# Designing a minibinder for peptidoglycan-binding protein LysM

The target is peptidoglycan-binding protein LysM from Flavobacteriales.

Target sequence: MIKKWTYFLGLALFIATVSSGFKAKEEKQFGRIEGFHLAEDEITNYSVPTIDETAKVINFNFPFTGKSYIGFKQAIGIKESQGLYKLVNRYGYMGKYQFGKSTLRALGIYNTANFLNNPGLQERAFKALLCKNKWELKREIDKFDGKIIKGVKITESGLLAAAHLAGANSVKSFLRTNGSKGYKDGFGTSLKSYIRKFGGYDTSAIIAHPEPKVRLN

Starting binder: MTDEEKLEALVQITRVFTDAAELVILDLRQLEGQGNFSEENRQELIREYFEDAVQESRPIVRKMKERSEKQ

Predicted starting complex, target first:
Amino acid sequence: MIKKWTYFLGLALFIATVSSGFKAKEEKQFGRIEGFHLAEDEITNYSVPTIDETAKVINFNFPFTGKSYIGFKQAIGIKESQGLYKLVNRYGYMGKYQFGKSTLRALGIYNTANFLNNPGLQERAFKALLCKNKWELKREIDKFDGKIIKGVKITESGLLAAAHLAGANSVKSFLRTNGSKGYKDGFGTSLKSYIRKFGGYDTSAIIAHPEPKVRLN
Amino acid sequence: MTDEEKLEALVQITRVFTDAAELVILDLRQLEGQGNFSEENRQELIREYFEDAVQESRPIVRKMKERSEKQ
């Protein structure tokens, strides 16, 4: 087992390398960020991941930390749209997280063309919807967290993902009926599969809010 | 709070920011394949990822302070 001090020292060195101005003087690098890119001759014999290996890090799993909130939102975005901010499906759902028009309106977002062209707005909208769903499901999360229903362990993140798929009321019905009431979308995705797939993430950073508003700019 | 618990909390905080950096880089690469987004849109996306990392780190810091006050 690798010592935790080794991870800390490696991470500190990584931050120091980036901070040393490795790419700092190029103003346009945000528009064409190739990632954290060390010169090839700087790290050739270490077990530290290369840039190409870093691009695959999204899928690795640590015991606890592989299930962070940032990992949760990326996993949802991949499932909903494969990360495509301009995607509109045949049912009219929009963006990386596949928002319905009524959901956007409930968040104060009326200009859907602007929404599709604004990745930052889509990220803020996703967080706001999680805040609203966490508030709507607060009682259910408190009551059912850690329980097993129809072979699926119930967790906060699983319920929030299911509410994103089917709405908070469908989640309440599933829990109230001990899993007898199911839900499938037009692509065959079940409520239970979402609870299982997206369970165990740390969503404690999401603050429940009954009427979240989204900054438009 | 034990030294091991302090190290674990620091590793968690560092992992949060590393994950944010790696994921925003991936998203920025994918934006090039989805059409031309403005430089302002890219800068806002970077900001959203790091704001999330800050918010995710706060409970970890709070738990470290609570355990330190208990001795």
């Amino acid at each position: 087992m690798i010592k935790k001090w080794t991870y800390f020292l490696g991470l500190a060195l990584f931050i120091a390398t980036v901070s040393s101005g490795f790419k700092a003087k190029e103003e346009k690098q945000f528009g064409r960020i190739e990632g954290f890119h060390l010169a090839e001759d700087e790290i050739t014999n270490y077990s530290v991941p290369t840039i190409d290996e870093t691009a695959k890090v999204i899928n690795f799993n640590f015991p606890f930390t592989g299930k962070s909130y940032i990992g949760f939102k990326q996993a949802i975005g991949i499932k909903e749209s494969q990360g495509l901010y301009k995607l509109v499906n045949r049912y009219g759902y929009m963006g990386k997280y596949q928002f319905g028009k009524s959901t956007l309106r409930a968040l104060g977002i009326y200009n859907t063309a602007n929404f599709l062209n604004n990745p930052g707005l889509q990220e803020r909208a996703f967080k706001a919807l999680l805040c609203k769903n966490k508030w709507e499901l607060k009682r259910e999360i408190d009551k059912f967290d850690g329980k097993i229903i129809k072979g699926v362990k119930i967790t906060e993140s699983g319920l929030l993902a299911a509410a994103h798929l089917a709405g908070a009321n469908s989640v309440k019905s599933f829990l109230r009926t001990n899993g007898s009431k199911g839900y499938k979308d037009g692509f065959g995705t079940s409520l239970k599969s979402y609870i299982r797939k997206f369970g165990g993430y740390d969503t404690s950073a999401i603050i429940a809010h009954p009427e979240p508003k989204v900054r438009l700019n | 709070m034990t030294d091991e618990e302090k190290l674990e909390a620091l590793v968690q905080i560092t992992r949060v920011f590393t994950d944010a950096a790696e994921l925003v880089i991936l998203d920025l690469r994918q934006l090039e394949g989805q059409g031309n987004f403005s430089e302002e849109n890219r800068q806002e996306l970077i900001r959203e990822y790091f704001e999330d990392a800050v918010q995710e780190s706060r409970p970890i810091v709070r738990k470290m302070k609570e355990r330190s006050e208990k001795q």

Every structure and every effect on binding described here is computed, not measured.

## Trial 1

What happens to predicted affinity when Leu23Ala/Glu32Thr/Ile46Thr is introduced into the starting binder, the initial baseline?

Result: Predicted affinity holds about steady, and the baseline stays. Binder Ala23 keeps leucine's contact with target Gln74 but no longer reaches Ile70. Binder positions 32 and 46 make little contact before or after.

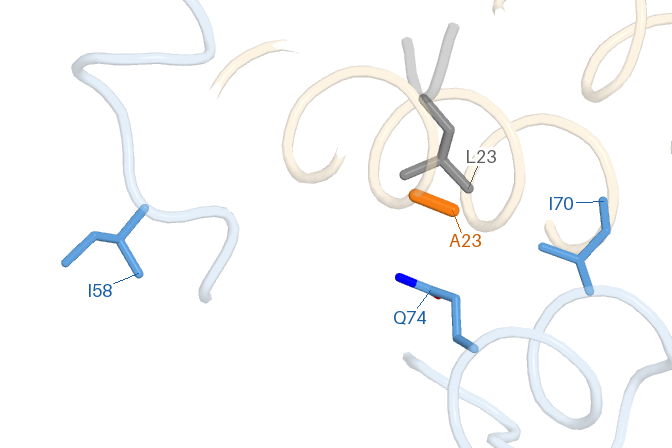
Leu23Ala, with the old side chain gray, the new one orange, and target Ile58, Ile70 and Gln74 blue. Throughout, dashed lines are the polar contacts of just the one model drawn; only those that persist from model to model count as bonds in the text.

## Trial 2

Suppose the budget covers only variants predicted to improve binding. Does Glu32Arg/Arg42Lys/Leu45Asn qualify?

Result: It doesn't; predicted binding drops sharply, and no reliable pose emerges. Of the replaced residues, only Leu45 has steady contacts, against target Tyr85, Pro119 and Glu123. Making that hydrophobic side chain polar is the likeliest cause.

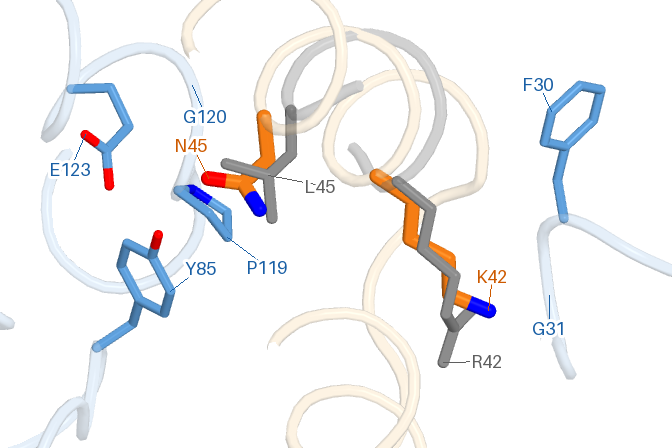
Leu45Asn/Arg42Lys laid onto the baseline pose, with target Tyr85, Pro119 and Glu123.

## Trial 3

How would you summarise the binding consequence of Gln12Ile/Asp19Glu/Gln34Glu?

Result: Enhanced predicted binding, making this the baseline. Where binder Asp19 only grazes the target, the longer Glu19 meets target Phe64 and hydrogen-bonds to Ser68. Binder Glu34 bonds to the target backbone at Tyr85 and Lys86, instead of glutamine's Gly83 and Tyr85. Position 12 stays out of steady contact. No single mutation can be credited.

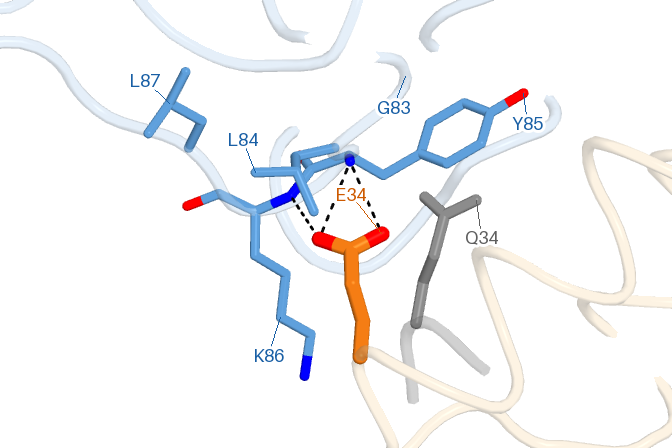
Gln34Glu beside target Gly83 through Leu87.

## Trial 4

What happens to affinity when the binder receives Ala9Glu/Asp27Ile/Asp52Ser?

Result: Predicted affinity falls steeply, with no dependable pose. The mutations remove salt bridges from binder Asp27 to target Lys96, and from binder Asp52 to target Lys73 and Lys127. These losses probably matter more than replacing Ala9, which has no steady contact.

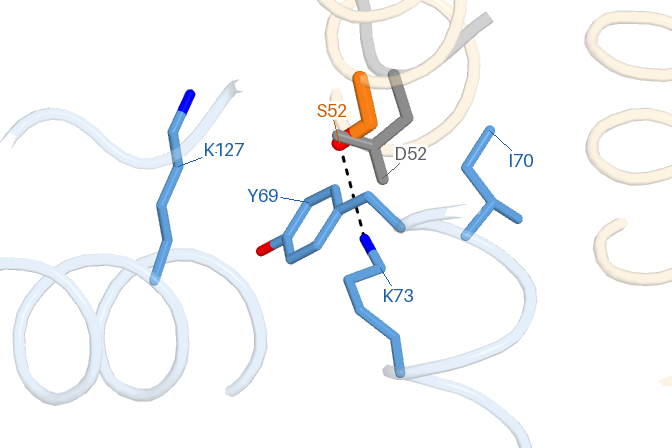
Asp52Ser with target Tyr69, Ile70, Lys73 and Lys127.

## Trial 5

Does Asp27Asn/Asn41Trp qualify as an improvement worth funding?

Result: It doesn't; predicted binding goes down. Binder Asn27 hydrogen-bonds to target Gln74, Tyr85 and Lys96 but lacks aspartate's salt bridge. Binder Trp41 extends contact from target Pro119 to Asn117 and Asn118. The lost charge may outweigh these additions, although tryptophan's bulk could also contribute.

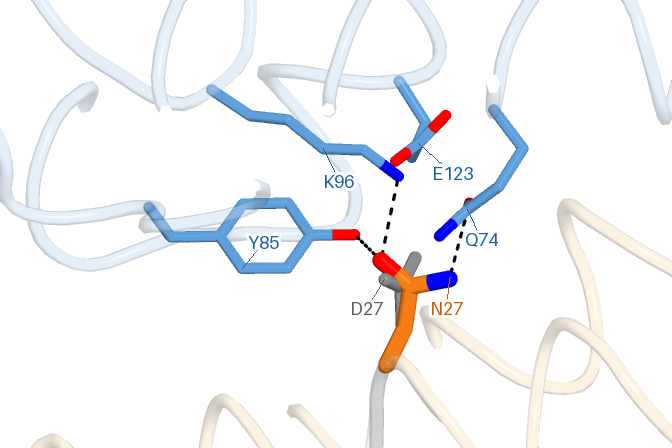
Asp27Asn with target Gln74, Tyr85, Lys96 and Glu123.

## Trial 6

In brief, what does Leu23Ser mean for binding?

Result: Enhanced predicted binding, and a new baseline. Binder Ser23 keeps target Gln74 and gives up Ile70. In the shifted pose, binder Glu19 reaches target Ile70, and the backbone of binder Gly35 bonds to target Lys86. A small polar residue may permit better seating; smallness alone is a doubtful explanation, since the Ala23 combination brings no gain.

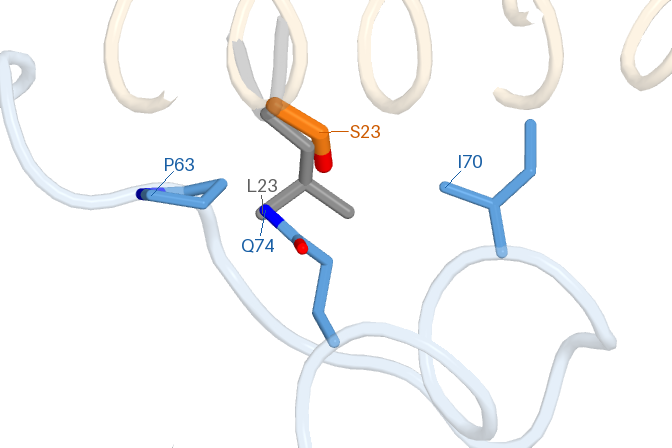
Leu23Ser with target Pro63, Ile70 and Gln74.

## Trial 7

How does affinity respond to Ile12Gln/Glu19Ala/Glu34Asn?

Result: Predicted affinity falls sharply. Binder Ala19 rests against target Thr65 and Ile70 but loses the hydrogen bond to Ser68. The shorter binder Asn34 still touches target Leu84 but loses the backbone bonds to Tyr85 and Lys86. Either loss could matter, while position 12 remains without a steady partner.

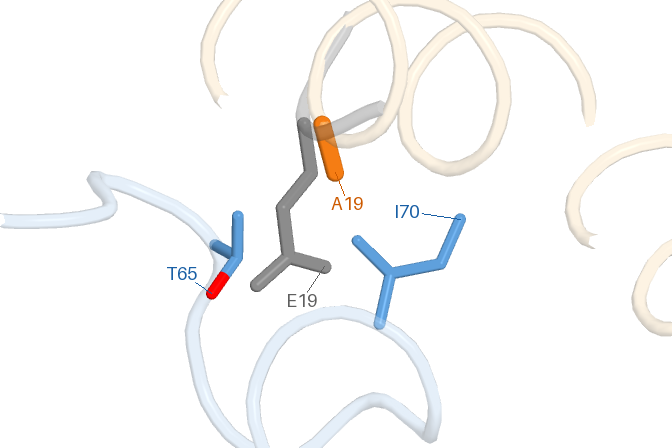
Glu19Ala with target Thr65 and Ile70.

## Trial 8

With money only for improved variants, does Glu34Leu/Glu56Arg qualify?

Result: It doesn't; predicted binding plunges, and the pose is uncertain. Leucine cannot reproduce binder Glu34's hydrogen bonds to the target backbone. Arginine reverses the charge of binder Glu56, which bonds to the backbone of target Tyr69. Both sites plausibly need a hydrogen-bond acceptor.

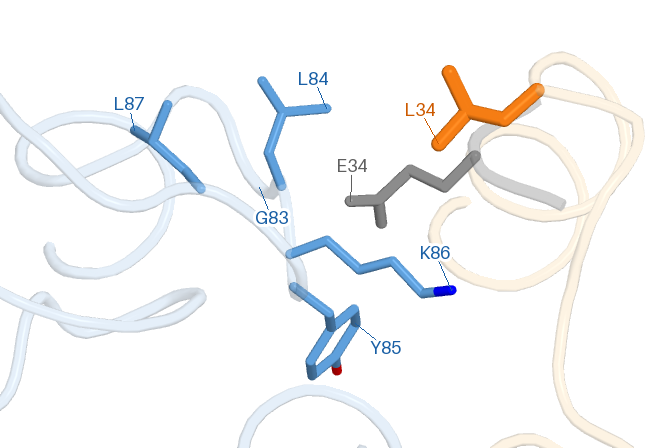
Glu34Leu laid onto the baseline pose, with target Gly83 through Leu87.

## Trial 9

What is the binding consequence of Glu44Asp/Pro59Ala?

Result: Enhanced predicted binding; both mutations join the baseline. Binder Asp44 forms salt bridges with target Arg124 and Arg215, where glutamate makes only glancing contact. Binder Ala59, unlike proline, sits against target Ser204 and Ala205, and may regularise the second helix. Binder Lys63 also gains bonds to target Asp202 and Ser204.

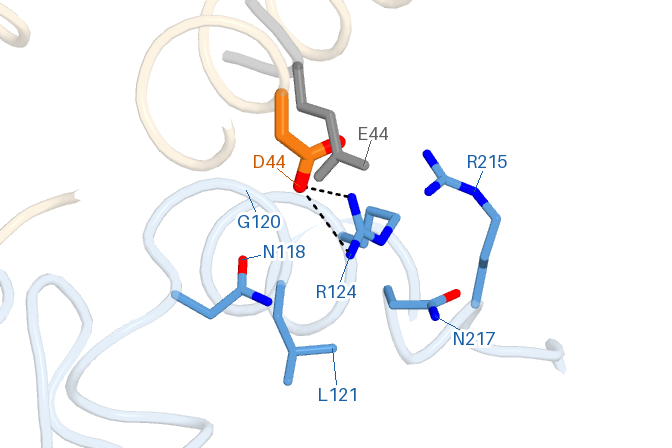
Glu44Asp with target Arg124, Arg215 and Asn217.

## Trial 10

What happens to affinity with Arg29Trp/Gln30Tyr/Leu45Asp?

Result: Predicted affinity falls steeply, and the binder cannot be placed reliably. Binder Asp45 would put a negative charge where leucine meets target Tyr85, Pro119 and the acidic Glu123. That echoes trial 2, though the new aromatics may contribute, especially as binder Gln30 touches target Gly83.

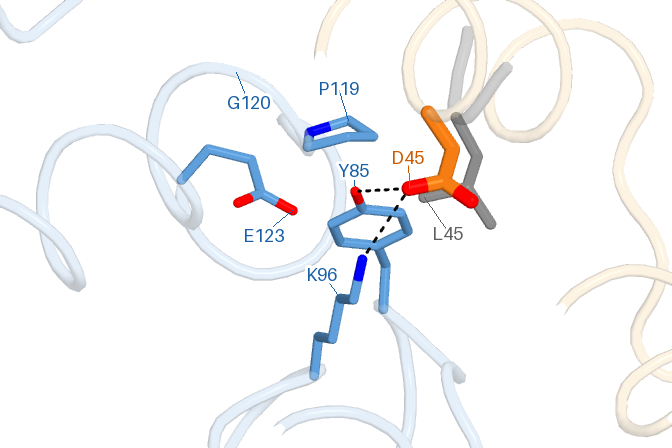
Leu45Asp with target Tyr85, Pro119 and Glu123.

## Trial 11

Does Arg15Gly/Leu26Arg/Leu31Val earn a place in a budget reserved for improvements?

Result: It doesn't; predicted binding is essentially flat. Binder Val31 preserves leucine's contacts with target Tyr85 and Pro119, suggesting a smaller hydrophobic residue suffices. Binder positions 15 and 26, previously without steady contacts, merely brush target Phe62 and Gln74, respectively.

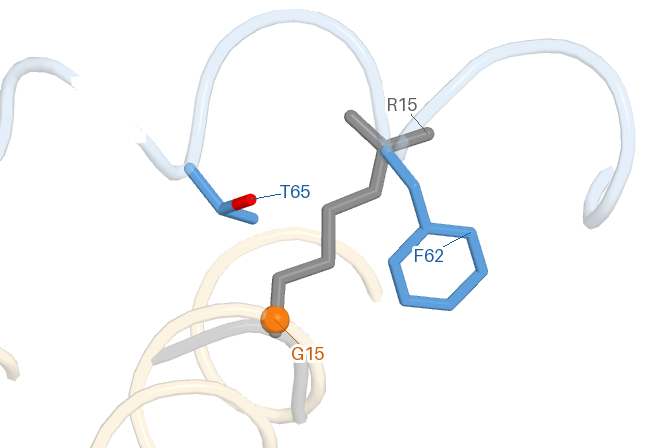
Arg15Gly with target Phe62 and Thr65.

## Trial 12

How would you sum up the effect of Arg15Val/Glu34Arg/Ile60Val?

Result: Reduced predicted binding. Binder Val15 gains contact with target Phe62, and position 60 still has no steady partner. Binder Arg34 keeps target Leu84 but loses the backbone bonds to Tyr85 and Lys86. Arginine's inability to accept those bonds is a likely cause.

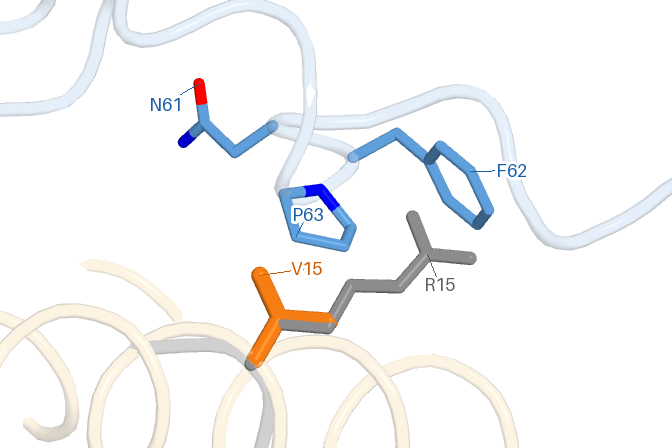
Arg15Val with target Asn61, Phe62 and Pro63.

## Trial 13

What happens to affinity when Glu22Arg/Leu26Asp/Ala59Ile is introduced?

Result: Predicted affinity holds about steady, so the baseline stays. Binder positions 22 and 26 scarcely engage the target, which may explain their tolerance of new charges. Binder Ile59 retains alanine's contact with target Ala205 but not Ser204.

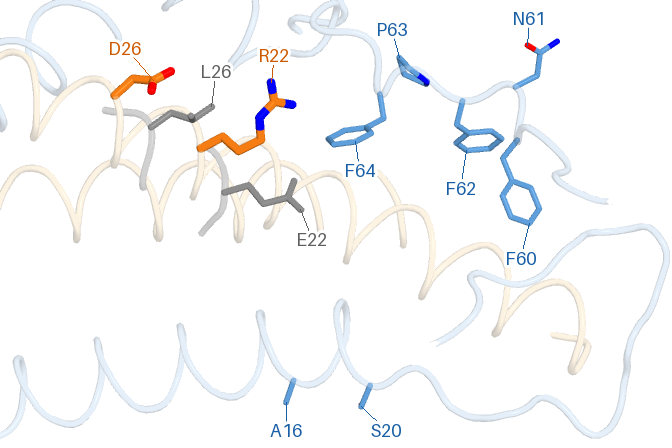
Glu22Arg/Leu26Asp with target Phe60 through Phe64.

## Trial 14

If only improvements are funded, does Ile25Gln qualify?

Result: It doesn't; predicted binding is roughly flat. Unlike isoleucine, binder Gln25 lies against target Val18 and hydrogen-bonds to the backbone of Thr17 and Val18. Binder Lys63 meanwhile loses its bond to target Ser204, possibly offsetting the gain.

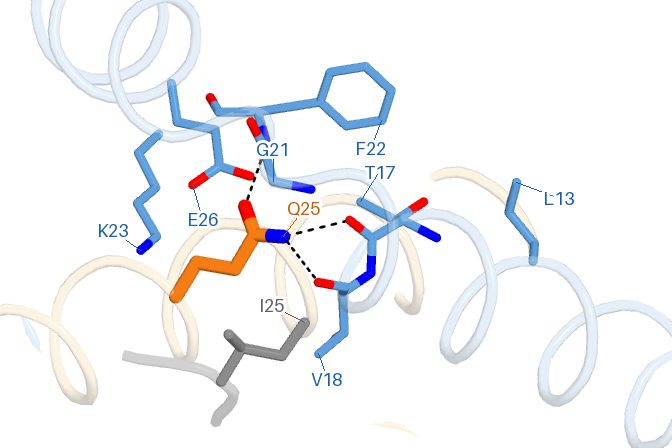
Ile25Gln with target Thr17, Val18 and Phe22.

## Trial 15

In summary, how does Glu19Tyr/Leu31Val/Gln55Asp affect binding?

Result: Enhanced predicted binding, and a new baseline. Binder Tyr19 trades the bond to target Ser68 for packing across Gly66, Ile70 and Gly71. Binder Asp55 replaces a marginal contact with a salt bridge to target Lys127. Binder Val31 keeps target Tyr85 but loses Pro119. As the pose shifts, binder Ala20 and Val24 also meet target Phe14. The individual contributions remain unresolved.

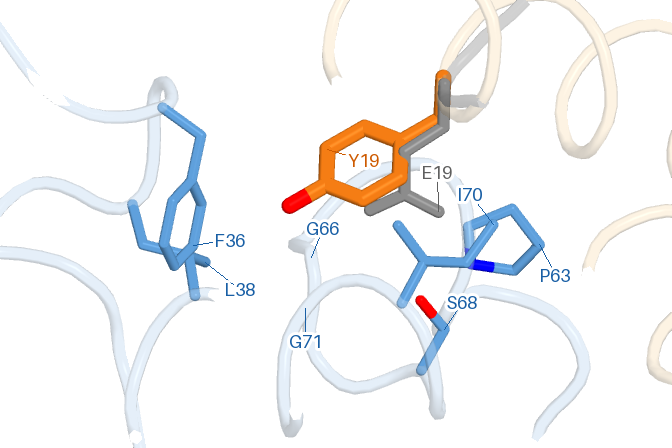
Glu19Tyr with target Gly66, Ser68, Ile70 and Gly71.

## Trial 16

Where does affinity go with Ala21Arg/Phe37Asn/Gln43Asn?

Result: Predicted affinity holds about steady, and the baseline stays. Binder Asn37 loses phenylalanine's contacts with target Lys86, Asn117 and Pro119. Binder Arg21 keeps target Phe14 and adds Thr17 and Val18, perhaps compensating. Position 43 gives up only faint contacts.

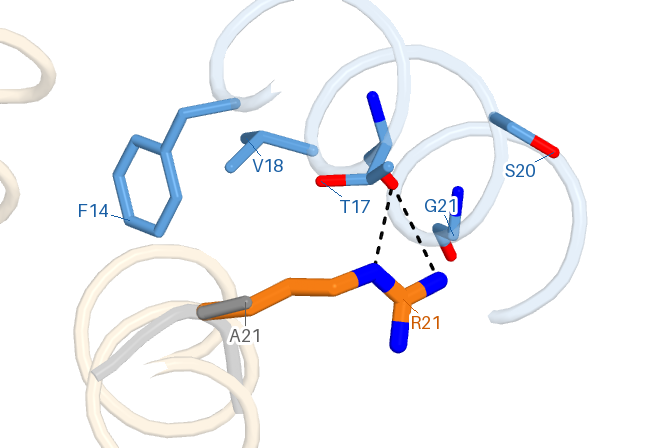
Ala21Arg with target Phe14, Thr17 and Val18.

## Trial 17

Would Glu48Trp/Ala59Ser qualify under an improvements-only budget?

Result: It wouldn't; predicted binding drops sharply. Binder Trp48 lies against target Glu123, Arg124 and Lys127 but forfeits glutamate's salt bridges to Arg124 and Arg215. That loss seems the likelier cause, since binder Ser59 keeps target Ala205 and hydrogen-bonds to Ser204. Some packing against target Phe14 also disappears.

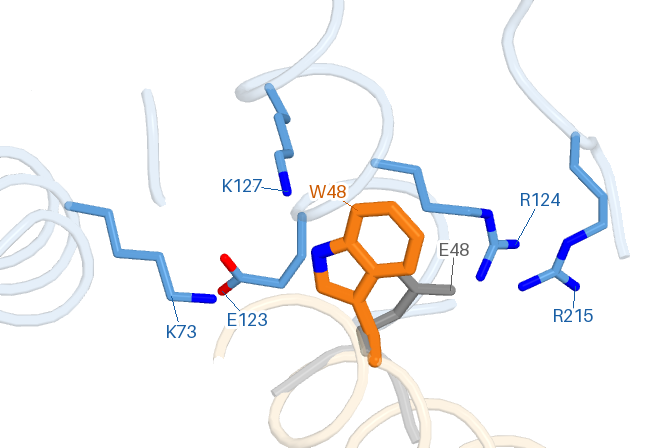
Glu48Trp with target Glu123, Arg124, Lys127 and Arg215.

## What this target wants from a binder

The best design comes from trial 15 and carries Gln12Ile/Asp19Tyr/Leu23Ser/Leu31Val/Gln34Glu/Glu44Asp/Gln55Asp/Pro59Ala. Its interface is confidently modelled, and its predicted binding far exceeds that of the start.

Final binder: MTDEEKLEALVIITRVFTYAAESVILDLRQVEGEGNFSEENRQDLIREYFEDAVDESRAIVRKMKERSEKQ

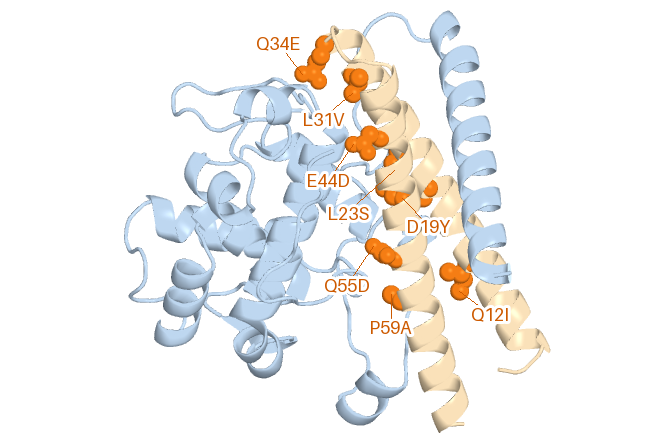
The final complex, with the target pale blue, the binder pale orange, and side chains that differ from the start as orange spheres.

The predictions favor acidic binder residues facing the target's basic ones: Asp27 with target Lys96, Asp44 and Glu48 with target Arg124 and Arg215, Asp52 with target Lys73 and Lys127, and Asp55 with target Lys127. They also favor glutamates at binder positions 34 and 56 that hydrogen-bond to the target backbone.

For packing, they favor binder Leu45 and either leucine or valine at 31 against target Tyr85, binder Tyr19 against target Ile70, and a hydrophobic face toward target Phe14 and Val18. Serine suits binder position 23, while 59 accommodates alanine or isoleucine.

They disfavor polar residues at binder position 45, removing the acids at 27, 48, 52 or 56, and asparagine, leucine or arginine at 34. Because these mutations come in combinations, each warning about a single position is an inference.